Designing a minibinder for a bacterial DUF6917 domain-containing protein

The target is a bacterial DUF6917 domain-containing protein: MGDPYKTGMFKGVNPYVRKKPLKGKIIVVLDGKYEERGLKLIVQPSRCIKVGEVHELIITDEARGPGDIVNRIAYVGFFEVKESAVIVSGDEVKINGRVVGKIAGYDETHMPNHYNIVVNAPELVTGNEMGIELDSEIVIG

The starting binder is: QDVTLRVRRLGDNRYRVEIPEIGRSVDVTATQVGDDRVNPIIHADFDLPADLALAIRKSVKKAKLKGEDITARYRVDNLN

Computed backbone of the complex, before any changes:
């Protein structure tokens, strides 16, 4: 019996197809970029995220996935979770209804404080450059 | 761990937050968007723990609404 996620996907059924989206609101906007950050994304493609947790959103233009190292990043912000969900690599991320990108994976350097949720996007754009504000809505999945 | 946030105004909705326990400072742009609401943008080129980012937001909001420099102390669970 292997990893539950792999077992489900091996049978051609994605167990995350019917999951509800995660919803939250931006509580801190960030403005910064880094060229050689060295984020190590965990090998697991999913995380259970609960109401009340605060997590960080980060963008990369490197098209990475679980288990990868991410170097070029832009900081987007911190958000507070308002509706719990399981989030999965490949889930679409929207802020104020606009697509930011798709989840690449997670960095756990700051756990148990927060996840760094890393998102693949075509360009490095910070939260400030996106024009997001306090209480901007975030939806994942 | 306790951290000290020394907030001083630089002008034009700009603040500097010095954090002696980590030997770092960050600049914050904070605009008032209502009677008691402040929209903060933290300009940092390094990762911040979530608790620290929230403490920075809280301290700058206090400084902005009071119109004066402040020093505040906060408990932060994880400092890198």

All structures and binding effects here are computed, and would need experiments to confirm them.

Binder N39, on a strand, rests against target E133 and hydrogen-bonds to the backbone of target L134. Gain, loss or no change from N39H? A predicted loss, so the starting design remains the reference, the design to beat. Histidine keeps both contacts and reaches target V29, while binder R37 loses its hydrogen bond to the target L134 backbone. The contacts do not clearly explain the loss.

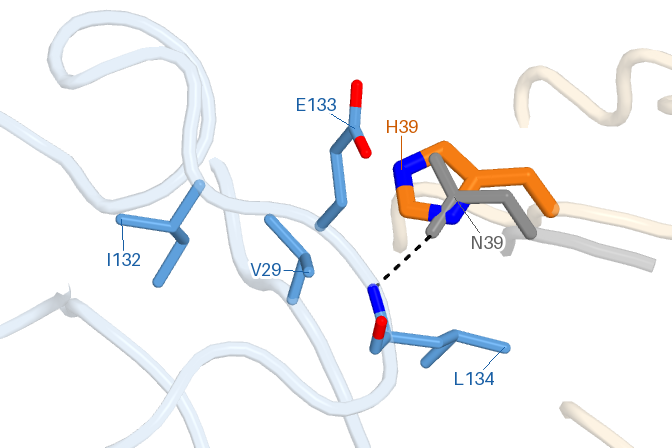
N39H, with the old side chain gray, the new one orange, and target V29, I132, E133 and L134 blue. Dashes in these pictures mark polar contacts in a single prediction; some don't hold up in repeat predictions, and the text doesn't count them.

Binder P40, on the same strand, only grazes target V29. What is the call on P40A: keep, cut, or indifferent? Keep; predicted binding improves greatly, and this candidate becomes the reference. A40 makes a backbone-to-backbone hydrogen bond with target V29. Proline lacks the amide hydrogen that alanine supplies, so the change probably extends the pairing between binder and target strands.

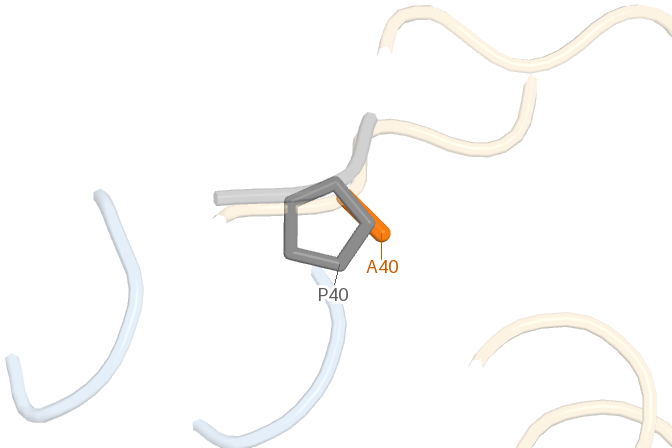
The P40A change on the binder.

Binder A50, in the helix, sits against target F78 and H114, with backbone hydrogen bonds to target N113 and H114. How does A50Y compare with the reference in affinity? It is predicted to fall short. Tyrosine retains those contacts and adds packing against target V54 and N113, but binder N39 stops packing against target L134. The large ring may shift how the binder sits.

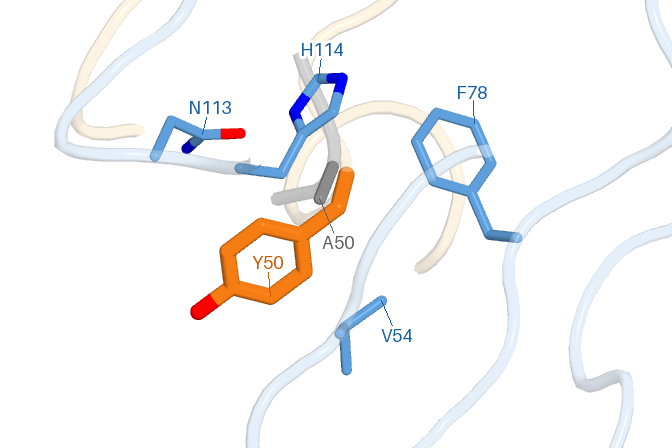
A50Y beside target V54, F78, N113 and H114.

Binder D47, in a loop, forms a salt bridge with target R37, hydrogen-bonds to target Y75 and touches target H110, close to the negative target E56. Gain, loss or no change from D47G? A predicted gain, and the change joins the reference. Glycine only brushes target Y75 and H110. Removing a carboxylate from beside target E56, or freeing the loop's backbone, may be worth more than the lost salt bridge.

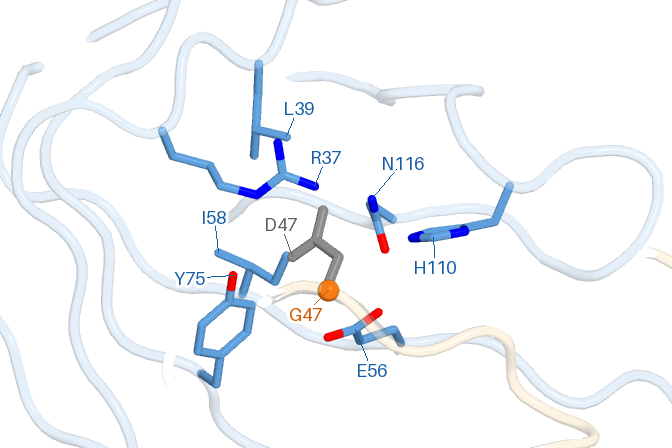
D47G among target R37, E56, Y75 and H110.

Binder D77, in another loop, makes a backbone hydrogen bond to target N113. Keep, cut, or indifferent for D77R? Indifferent; predicted binding is about flat, and the reference retains D77. Arginine lies lightly against target P112 and N113, and binder D51 loses its hydrogen bond to N113. The longer side chain apparently finds no firm partner in this candidate.

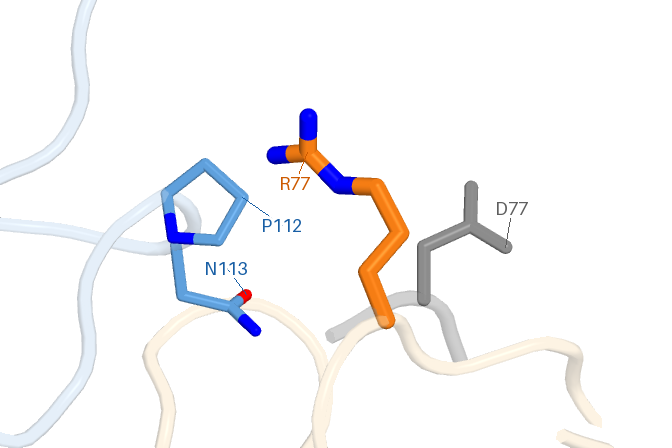
D77R near target P112 and N113.

Binder N39 contacts target E133 and L134, binder G47 skims target Y75 and H110, and binder D77 bonds to target N113. How does N39Y+G47D+D77R measure up to the reference? Its predicted affinity falls far short. Y39 hydrogen-bonds to the backbone of target I132 instead of L134, and R77 makes little contact. D47 regains its salt bridge but lies near the like charges of target E56 and D107. Both the ring and the repulsion could contribute, and this candidate cannot separate them.

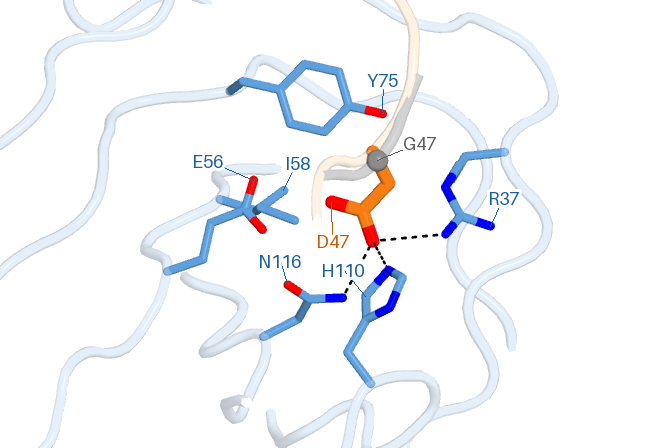
G47D with target R37, E56, Y75, H110 and N116.

Binder N39 bonds to the target L134 backbone, while binder D45 grazes target K33, Y34 and Y75, and binder F46 just reaches that same Y75. Gain, loss or no change from N39M+D45S+F46I? A computed loss. I46 settles against target Y34, R37 and Y75, and S45 remains loosely engaged. M39 still touches target E133 and L134 but drops the hydrogen bond. That may outweigh the added packing, though no single change can be blamed.

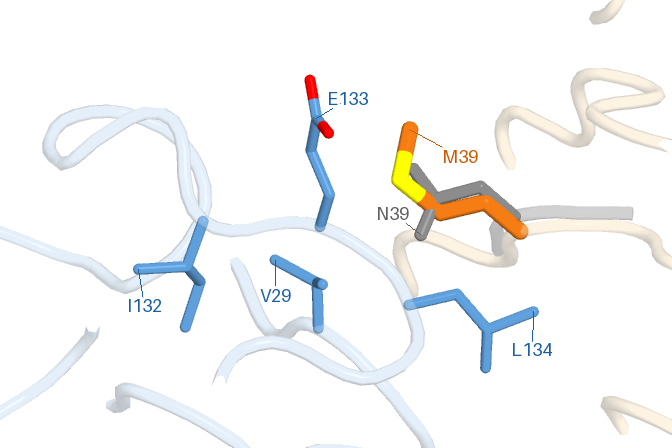
N39M alongside target V29, I132, E133 and L134.

Binder N39 still lies against target E133 and L134, bonded to the latter's backbone. What is the call on N39R: keep, cut, or indifferent? Cut; modelled binding worsens. Arginine touches target L134, but gives up target E133 and moves its hydrogen bond to the target I132 backbone. It may be too long to reproduce asparagine's geometry.

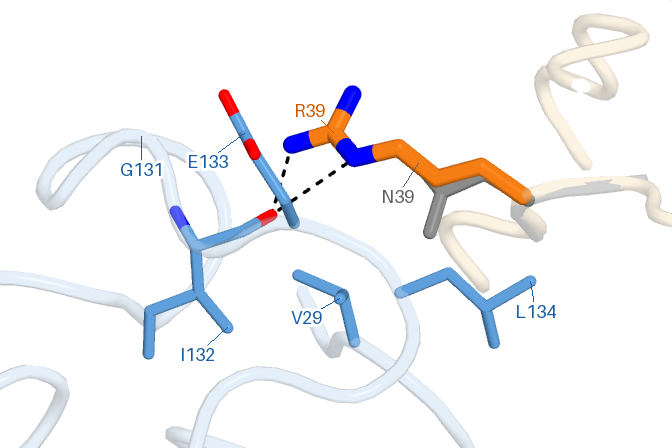
N39R beside target V29, I132, E133 and L134.

With the same contacts from binder N39 to target E133 and L134 at stake, how does N39Y alone compare with the reference? It is predicted to fall far short. No reliable bound arrangement emerges, so there are no new contacts to interpret. Tyrosine is plausibly too bulky here, and could account for much of the loss with N39Y+G47D+D77R.

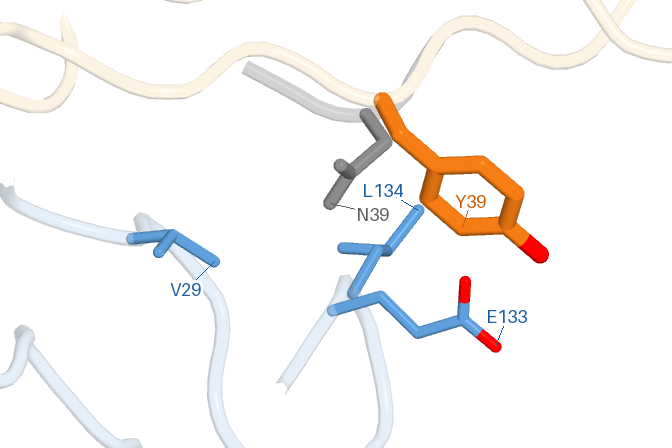
N39Y laid onto the reference's pose, with target V29, E133 and L134.

Binder N39 meets target E133 and L134, binder I70 has no lasting target contact, and binder D77 bonds to target N113. Gain, loss or no change from N39H+I70V+D77R? A predicted gain, and all three changes enter the reference. H39 keeps the bond to the target L134 backbone and touches target V29 and E133, while V70 stays out of the interface. R77 now hydrogen-bonds to the target P112 backbone and, along with binder P49 and D51, presses against target N113. Binder V33 also reaches target L134. N39H alone loses in the starting design and D77R alone is neutral, so the benefit may depend on context or on I70V, which is not isolated.

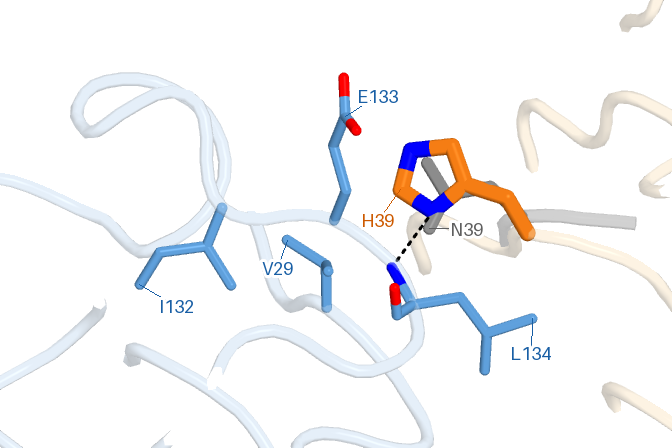
N39H near target V29, I132, E133 and L134.

Binder R37 touches target L134 and forms a salt bridge with target D135. Binder G47 now makes a backbone hydrogen bond to target Y75, and binder A50 nestles among target V54, F78 and H114. Keep, cut, or indifferent for R37N+G47R+A50F? Cut; predicted binding worsens sharply. The binder cannot be placed with confidence. Removing a salt bridge while enlarging two small residues could spoil the fit, but each change's share is unknown.

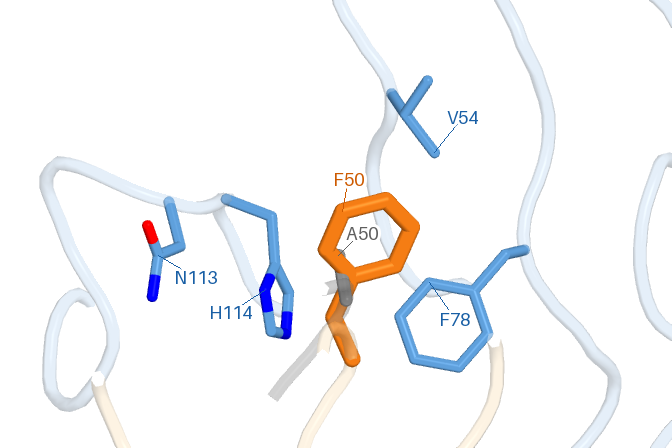
A50F among target V54, F78, N113 and H114.

Given the backbone bond from binder G47 to target Y75, how does G47D alone compare with the reference? It falls short in predicted affinity. Aspartate restores the salt bridge to target R37 and hydrogen-bonds to target Y75, but binder R77 loses its bond to target P112, and binder N78 its bond to target N113. Glycine is now favored in two backgrounds, perhaps because its flexibility lets the surrounding contacts settle.

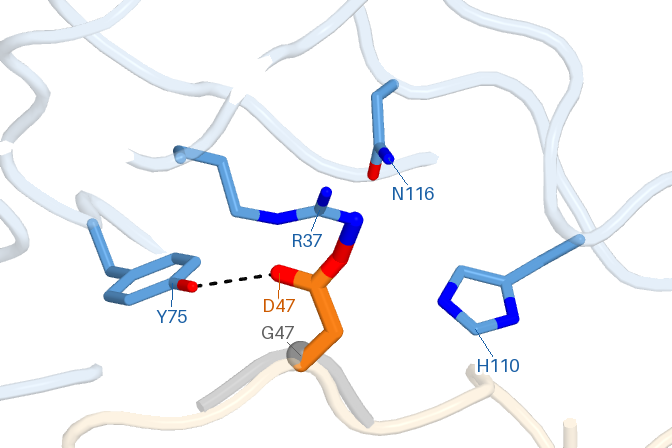
G47D beside target R37, Y75, H110 and N116.

Binder L48, next along the loop, lightly touches target E56, F78, H110 and H114. Gain, loss or no change from L48H? A modelled loss. Histidine leans on target F78, but binder R77, N78 and N80 lose their hydrogen bonds to target P112, N113 and H110, respectively. The polar ring may displace the binder's tail, whose replacement contacts seem not to compensate.

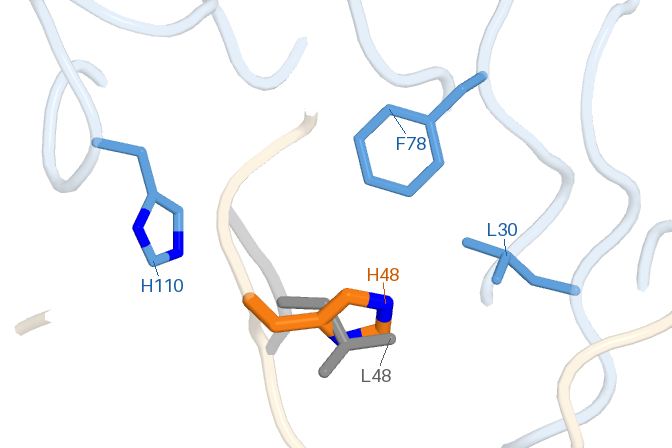
L48H with target L30, F78 and H110.

Binder A53, in the helix, rests on target F78. What is the call on A53E: keep, cut, or indifferent? Cut; binding is expected to be much weaker. The candidate has no dependable bound structure. A likely reason is that glutamate puts a larger, charged group against a nonpolar surface, where it would shed water without gaining a partner.

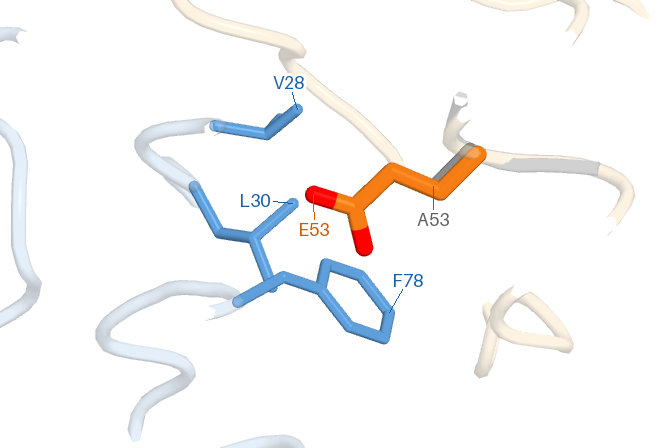
A53E laid onto the reference's pose, with target V28, L30 and F78.

Binder L48 skims target E56, F78, H110 and H114, binder L54 lies against target I27, and binder N78 hydrogen-bonds to target N113. How does L48K+L54F+N78H compare with the reference? It is predicted to fall far short. K48 makes only glancing contact, F54 scarcely reaches target I27, and H78 trades the hydrogen bond for contact with target P112. Binder R77 and N80 lose hydrogen bonds too. Poorer helix packing and a looser tail may both contribute.

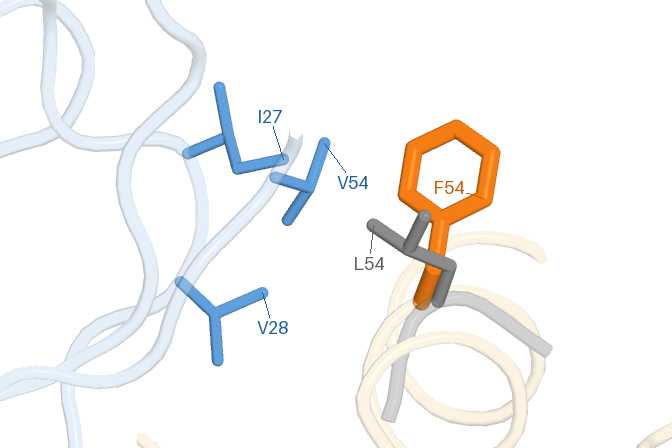
L54F near target I27, V28 and V54.

Binder R77 hydrogen-bonds to the target P112 backbone and lies along target N113. Gain, loss or no change from R77K? A predicted loss. Lysine only brushes target N113, and binder G47 loses its bond to target Y75. Since the charge is unchanged, arginine's reach and hydrogen-bonding geometry probably make the difference.

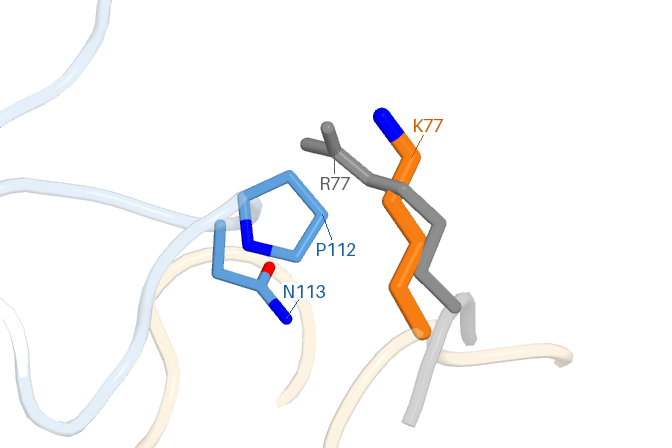
R77K beside target P112 and N113.

The best design carries N39H+P40A+D47G+I70V+D77R and is predicted, with a confidently modelled interface, to bind far better than the start: QDVTLRVRRLGDNRYRVEIPEIGRSVDVTATQVGDDRVHAIIHADFGLPADLALAIRKSVKKAKLKGEDVTARYRVRNLN

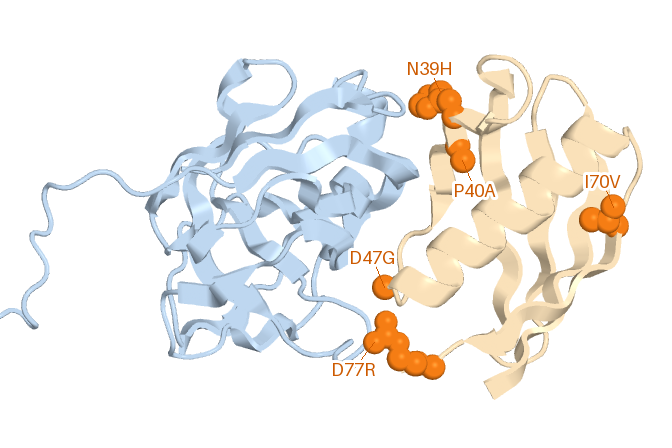
The final complex, with the target pale blue, the binder pale orange and side chains that differ from the start as orange spheres.

Against this target, the predictions favor a binder strand that pairs with target V29 and D31 through the backbone of binder positions 40 and 42, with alanine rather than proline at 40. Along that strand, binder I41 and I42 supply nonpolar packing, binder H43 bonds to target D31, and binder R37 pairs with target D135. Binder position 39 does best with asparagine or, depending on context, histidine, both of which bond to the target L134 backbone. Arginine and especially tyrosine fare worse there.

In the binder's helix, the predictions favor small alanines at 50 and 53 against target F78, with leucine retained at 54 against target I27. They argue against an aromatic ring at 50 or glutamate at 53. In the binder's loops, they prefer glycine to aspartate at 47, leucine to histidine at 48, and arginine to lysine at 77, with the tail hydrogen-bonded to target H110, P112 and N113. Added packing or an extra salt bridge is no assurance of better predicted binding when contacts elsewhere give way.